Mutations in a minibinder against phosphopantetheine adenylyltransferase

A phenylalanine on a β-strand marked the binding site on the target, phosphopantetheine adenylyltransferase, an enzyme of coenzyme A biosynthesis. The starting design was a 63-residue minibinder. No experimental measurements stand behind the structures or outcomes described here; all are computed predictions.

Target sequence: MSKIAIFPGSFDPFTKGHEDIVRRSLPLFDKVIIAIGNNAQKNRYFEIDYIIPKIESCFEKTDNVEVKVFKGLTAEFAKESGAQFLIRGLRNTTDFEYENSISQANKYLWKDLETVFMITSPHLAYISSSLIRDIHKYDGDVSGFLPYKI

Starting binder sequence: MEEFEDFEEEEEITGEYTPEKGRELLELLKELNKNPEKTQASLIINFATGRWRLIIRRRRRRR

Predicted structure:
């Protein structure tokens, strides 16, 4: 049985913190799917079509990472993808309590999924997509937070 | 110049999940990941069964 994990998020943008989580998860799984949630009611700062090739460029030397876009429930996308694992990156204790609460509330929807919690490497823990968007909006240099050029 | 890719060792620890145990496991997870070039750990929780697994991967320095 292939071990397939999904790593869902908005990735607006995909950061060095996200890359760290993906790379550290690779030894645990046969395939990791970076799953970009396409919520039609939420405006993106970076368009999905722009971000996909940037993410893909990070993993050109890796044969078991895919990038996909999905709509609707993460649990349904996981089922469609044949995934048994949901990856969640944690930067702090507050993230964990939030994720734990959400997972408990949805455990029957997620009965066929196991949740994989991974701590962001300490030197990357300060990086967030919202921080990057704020800096970029005012023409600040964000190159140090990203695993690719924009 | 040191590399940490000579050998990987994997350890798995399991138990029953409770919210109180979750906080304990998070602190352990943070400690184990202080130096991710040497030790990396992941916490896997099955919320439907109430079981957890902690997978610890260690790398050795080259001699």
């Amino acid at each position: 049985m292939s071990k397939i994990a999904i790593f869902p998020g908005s990735f607006d943008p995909f950061t060095k913190g996200h890359e760290d989580i993906v790379r550290r998860s690779l030894p645990l799984f046969d395939k990791v799917i970076i799953a970009i949630g396409n919520n039609a009611q939420k405006n993106r700062y970076f368009e999905i079509d722009y971000i996909i090739p940037k993410i893909e460029s990070c993993f050109e030397k890796t044969d078991n990472v895919e990038v996909k876009v999905f709509k609707g429930l993460t649990a349904e996308f996981a089922k469609e993808s044949g995934a048994q694992f949901l990856i969640r990156g944690l930067r702090n204790t507050t993230d964990f309590e939030y994720e734990n609460s959400i997972s408990q509330a949805n455990k029957y929807l997620w009965k066929d999924l196991e949740t994989v919690f991974m701590i962001t490497s300490p030197h990357l823990a300060y990086i967030s997509s919202s921080l990057i968007r704020d800096i970029h909006k005012y023409d600040g240099d964000v190159s140090g937070f990203l695993p690719y050029k924009i | 110049m040191e590399e940490f890719e000579d050998f990987e060792e994997e350890e798995e620890i399991t138990g029953e999940y409770t919210p109180e145990k979750g906080r304990e496991l998070l602190e352990l997870l943070k400690e184990l990941n202080k130096n991710p070039e040497k030790t990396q750990a992941s916490l896997i929780i099955n919320f439907a069964t109430g079981r957890w697994r902690l997978i610890i991967r260690r790398r050795r320095r080259r001699r």

In the starting model, Leu43 and Ile45 of the binder's second strand formed backbone hydrogen bonds with target Phe117 and Thr115, respectively. The binder's first helix lay against target Thr93, Phe96 and Ile119, while binder loop residues Tyr17 and Phe47 met the target helix around Asn100 and Gln104.

Carrying I45V, the modeled complex appeared more stable than the starting one. Valine kept the backbone bond to target Thr115 and the contact with Phe117. Binder Leu29 now reached Phe117 too, and binder Lys30 gained a hydrogen bond to target Thr93. Removing one carbon while keeping a branched, strand-favoring side chain may have let the helix settle closer. I45V was carried forward.

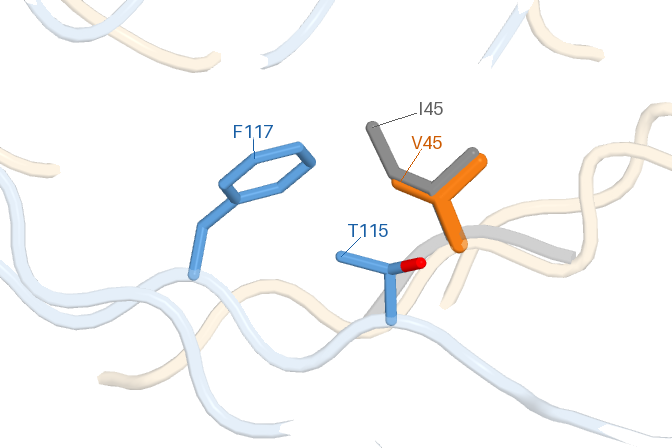
I45V beside target Thr115 and Phe117, with the old side chain in gray, the new one in orange and target residues in blue. In every panel, a dashed line is a polar contact in that particular model; the discussion ignores those that don't recur across predictions.

When F47N was modeled, the complex was strongly destabilized. The loop phenylalanine had rested against target Ser103, Gln104, Lys107, Thr115 and Phe117. Asparagine instead touched target Trp110 and hydrogen-bonded to Leu113 and Thr115. These polar bonds apparently could not replace a ring bridging the target's helix and strand.

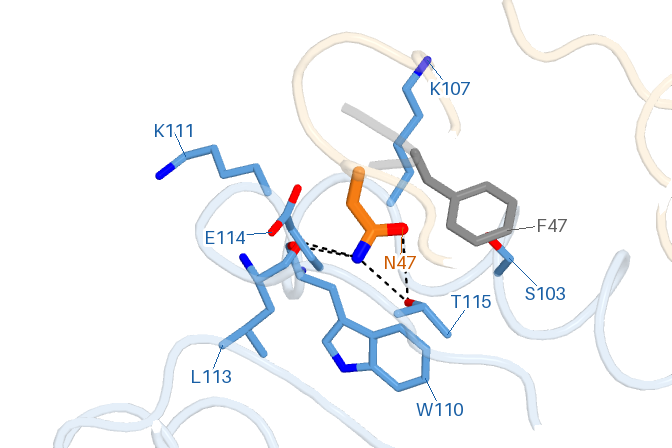
F47N with target residues including Ser103, Lys107, Trp110, Leu113 and Thr115.

Introducing L29Y+R57K gave much looser predicted binding than the best design so far. Binder Leu29 had contacted target Phe117 and Ile119, and Arg57, on the binder's third strand, had contacted target Pro27. The mutant could not be placed reliably on the target, so there were no new contacts to explain the loss.

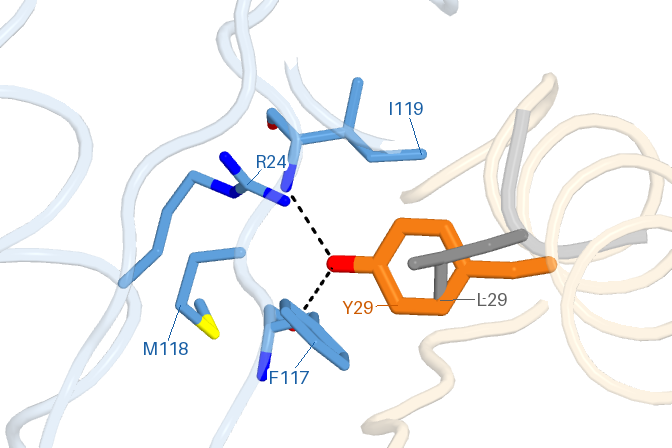
L29Y near target Arg24, Phe117, Met118 and Ile119.

The substitution L29M matched the best design so far in the predictions and was not kept. Methionine lay against target Phe117 and Ile119 just as leucine had, suggesting that a flexible nonpolar side chain of similar size served this helix position equally well.

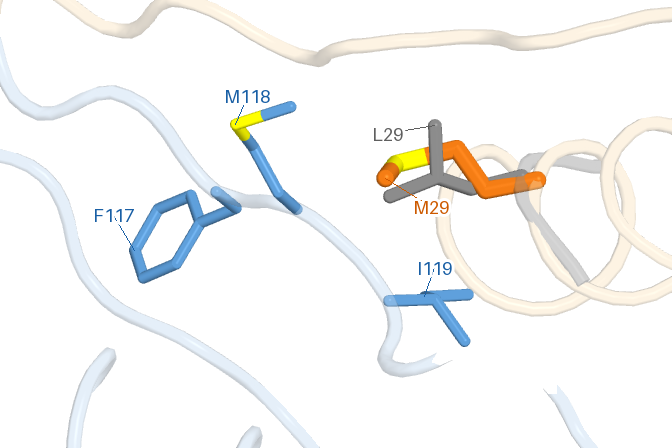
L29M with target Phe117, Met118 and Ile119.

Computed against the target, F47P fell far below the best design so far. Proline touched only target Gln104 and Lys107, giving up Ser103, Thr115 and Phe117. Binder Leu29 also lost Phe117, although binder Leu43 gained target Phe96. Proline was probably too short to span the site and may have constrained the loop.

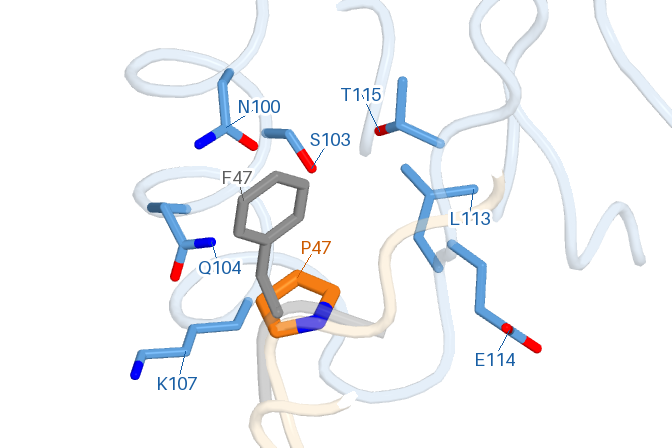
F47P among target residues including Ser103, Gln104, Lys107 and Thr115.

The Q40N+V45L variant was expected to bind much less tightly than the best design so far. On the binder's second strand, Asn40 stayed against target Arg24 and hydrogen-bonded to its backbone, while Leu45 added a contact with target Phe96. Despite some gains elsewhere, binder Arg23, Leu29 and Lys30 lost their respective links to target Glu97, Phe117 and Thr93. The larger leucine may have displaced the helix, though the two mutations were not separated.

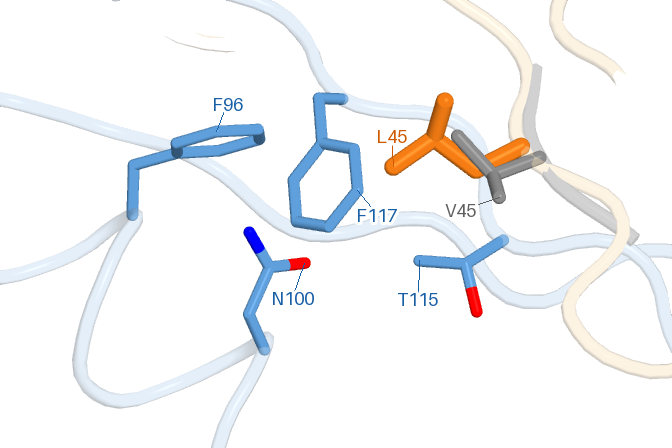
V45L with target Phe96, Asn100, Thr115 and Phe117.

With K34Q, the modeled complex appeared about as stable as the best design so far, and lysine was retained. Both side chains only grazed target Pro122 from the binder's first helix, so the positive charge seemed to matter little.

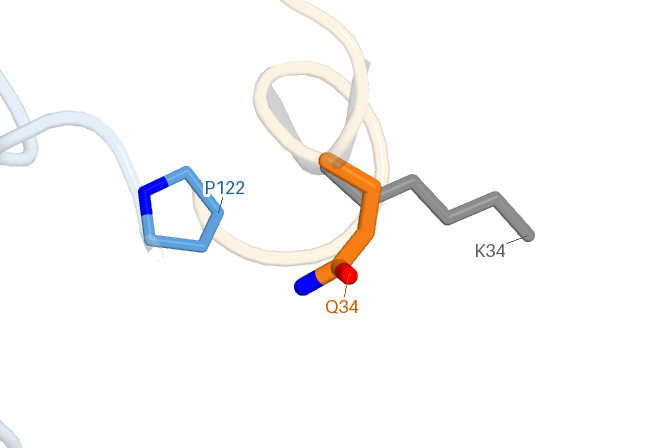
K34Q near target Pro122.

When K30F was modeled, the stability of the complex was essentially unaffected, and the mutation was not kept. This helix position exchanged a hydrogen bond to target Thr93 for ring contacts with target Arg91, Asn92, Thr93 and Ile119. Broader packing on a largely polar patch may have merely offset the lost bond.

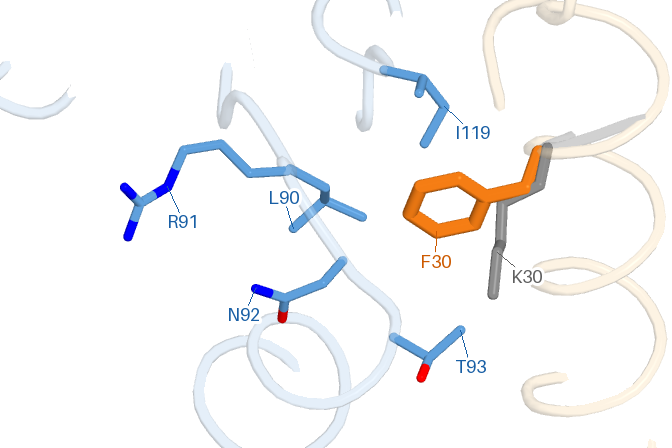
K30F with target Leu90, Arg91, Asn92, Thr93 and Ile119.

Introducing E27D+L29H into the first helix led to much looser predicted binding. Binder Glu27 had only brushed target Thr93, and aspartate made no lasting contact. Binder His29 touched target Met118 and Ile119 but no longer Phe117. A polar ring in this hydrophobic patch seemed the likelier cause, although neither mutation was tried alone.

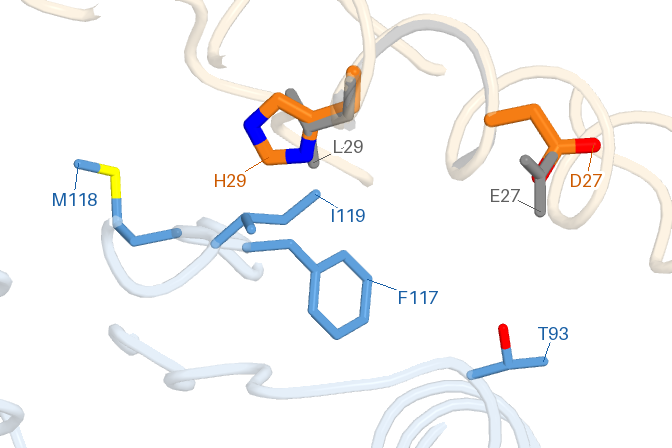
E27D+L29H with target Thr93, Phe117, Met118 and Ile119.

The pair L26F+S42A outperformed the best design so far in the predictions and was carried forward. In the binder's helix, Leu26 had touched target Thr93 and Phe96, and phenylalanine extended this to Leu90, Asn92 and Ile119. Strand position 42 made only glancing contacts before and after. Binder Ile44 gained target Phe85, while binder Lys30 lost its bond to Thr93. The ring's wider coverage was a plausible explanation, but alanine may also have contributed.

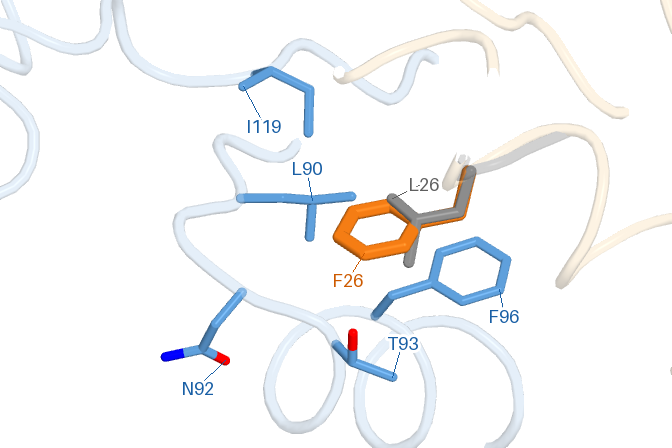
L26F with target Leu90, Asn92, Thr93, Phe96 and Ile119.

The calculation placed N46D roughly level with the best design so far, and asparagine stayed. Both residues lay against target Glu114 from the binder's second strand. Aspartate brought two negative charges together, and binder Ile44 lost target Phe85, so the contacts did not explain why the change was tolerated.

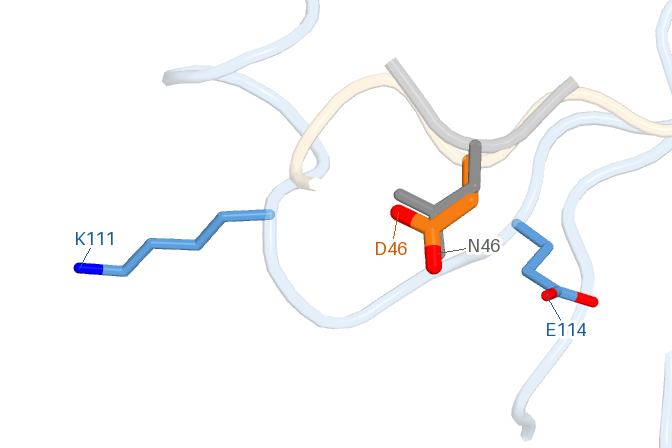
N46D near target Lys111 and Glu114.

The K30M+V45Y variant was predicted to bind far less tightly than the best design so far. Binder Met30 preserved the contact with target Ile119. Binder Tyr45 kept the backbone bond to target Thr115, but neither it nor binder Phe47 now touched target Phe117. Tyrosine was plausibly too bulky here, though its effect was not isolated.

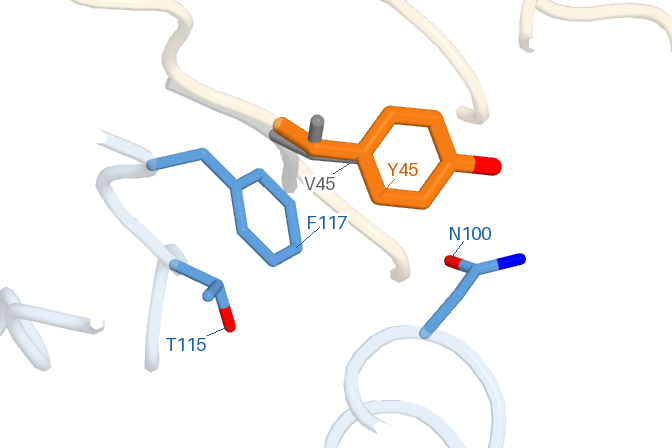
V45Y with target Asn100, Thr115 and Phe117.

Carrying F26Y, the modeled complex appeared about as stable as the best design so far, and phenylalanine remained. Tyrosine still covered target Leu90, Thr93, Phe96 and Ile119 and added hydrogen bonds to the backbone of Asn92 and Thr93. Those bonds may only have repaid the cost of stripping water from the hydroxyl.

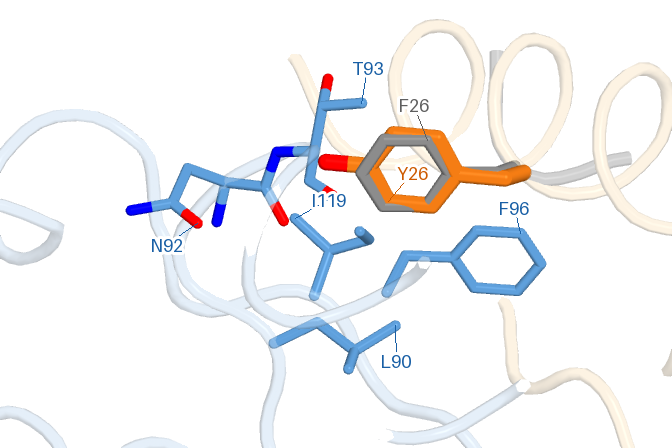
F26Y with target Leu90, Asn92, Thr93, Phe96 and Ile119.

When L43F+F47L was modeled, the complex was destabilized. Binder Phe43 kept both the backbone bond and the packing with target Phe117. Binder Leu47 reached only target Asn106 and Lys107, and binder Leu29 and Ile44 lost target Phe117 and Phe85, respectively. The missing ring at position 47 was a likely cause, but extra bulk at 43 could not be excluded.

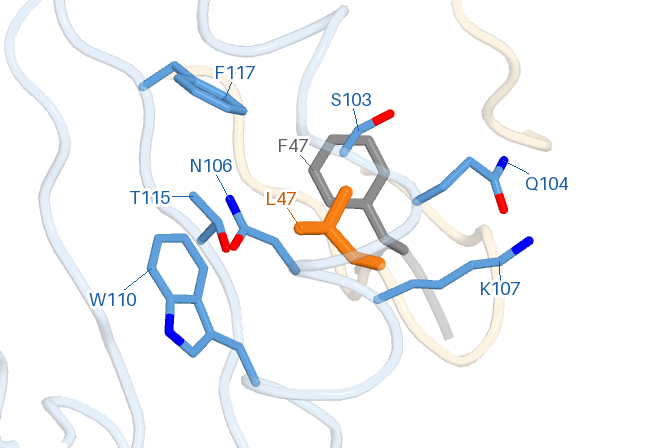
F47L with target residues including Asn106, Lys107, Thr115 and Phe117.

Introducing G22A+N33V gave tighter predicted binding, and both helix mutations were carried forward. Binder Ala22 rested on target Phe96, which glycine had scarcely reached. Binder Val33 gave up asparagine's hydrogen bond to target Arg24 and only skimmed Arg24, Ile119 and Pro122. Alanine may have filled a small gap and steadied the helix, but the gain could be assigned only to the pair.

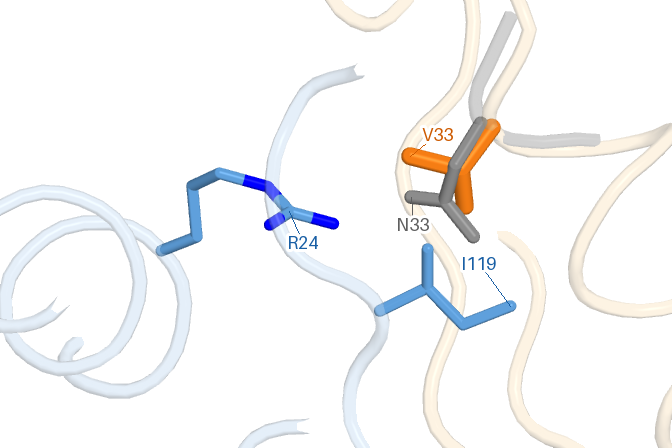
N33V near target Arg24 and Ile119.

The substitution I55L was predicted to match the best design so far and was not adopted. On the binder's third strand, leucine largely withdrew from target Leu28, and binder Ala42, Ile44 and Phe47 lost target Met118, Phe85 and Asn100, respectively. These contacts apparently contributed little.

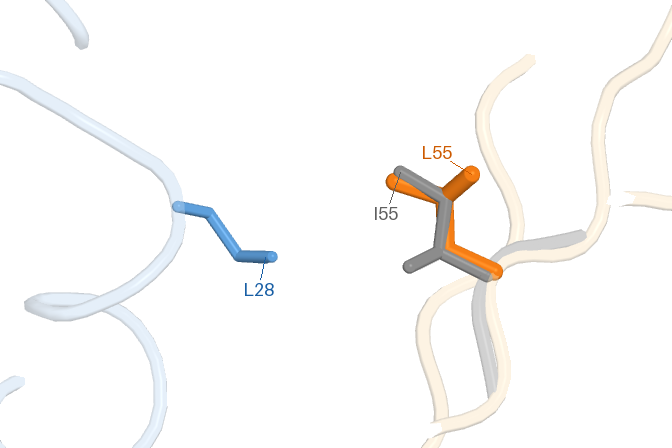
I55L beside target Leu28.

Modeling placed V33R+V45I far below the best design so far. Binder Arg33 reached target Ile119 and Pro122 and hydrogen-bonded to the Thr120 backbone, while binder Ile45 kept valine's contacts. However, binder Tyr17, Pro36 and Ala42 lost their packing against target Asn100, Pro122 and Met118, respectively. The larger side chains may have shifted the binder. Isoleucine had already fared worse than valine at 45, but arginine's share remained unknown.

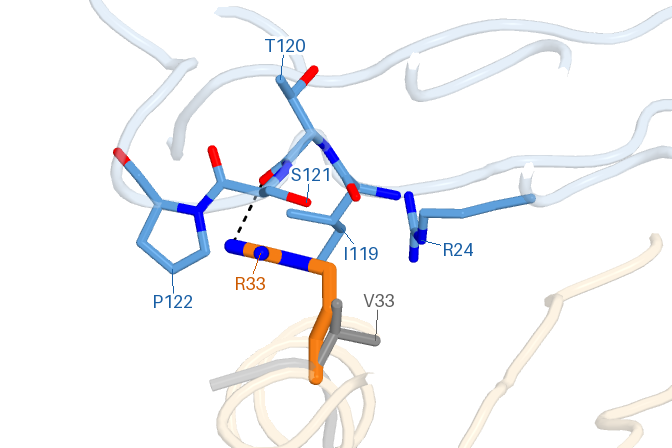
V33R with target Arg24, Ile119, Thr120, Ser121 and Pro122.

The Y17D variant was expected to bind much less tightly than the best design so far. The loop tyrosine had both rested on and hydrogen-bonded to target Asn100. Aspartate made no stable contact, and binder Phe47 lost Asn100 as well. The short, charged side chain probably could not reach the target helix.

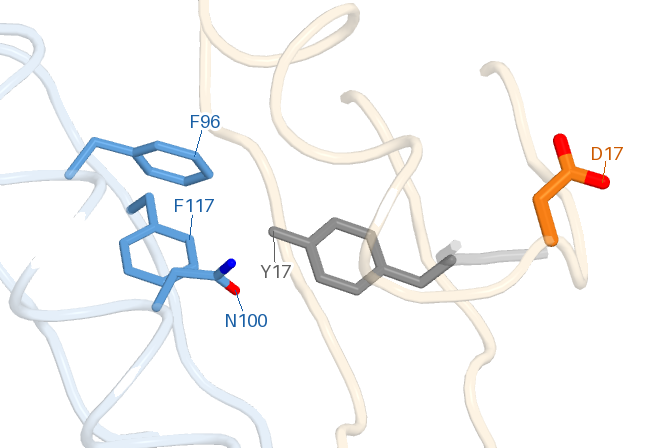
Y17D with target Phe96, Asn100 and Phe117.

The best design overall carried G22A+L26F+N33V+S42A+I45V. It was predicted to bind far better than the starting design, and its interface was modeled with confidence.

Final binder sequence: MEEFEDFEEEEEITGEYTPEKARELFELLKELVKNPEKTQAALIVNFATGRWRLIIRRRRRRR

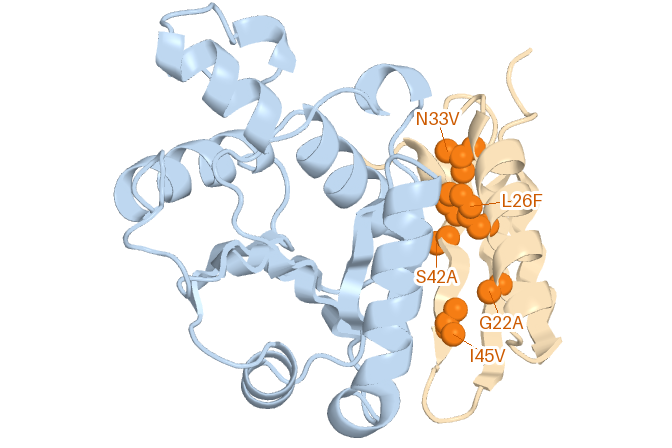
The whole final complex, with the target in pale blue, the binder in pale orange and side chains that differ from the start as orange spheres.

Overall, the predictions favored a binder that paired its backbone at positions 43 and 45 with target Phe117 and Thr115 and surrounded Phe117 with nonpolar side chains. On the binder, this meant a compact valine at 45, leucine or methionine at 29, and phenylalanine at 47 to bridge the target's helix and strand. Tyrosine at 17 supplied the reach and hydrogen bond for target Asn100. An aromatic ring at 26 and alanine at 22 covered target Phe96, although these arrived together with alanine at 42 and valine at 33, respectively.

Binder positions 30, 34, 46 and 55 tolerated the single mutations tried. The predictions disfavored removing the rings at 17 and 47 and, on the evidence of paired mutations, placing leucine or tyrosine at 45 or a polar ring at 29. New hydrogen bonds elsewhere did not make up for lost packing around target Phe117 and Asn100.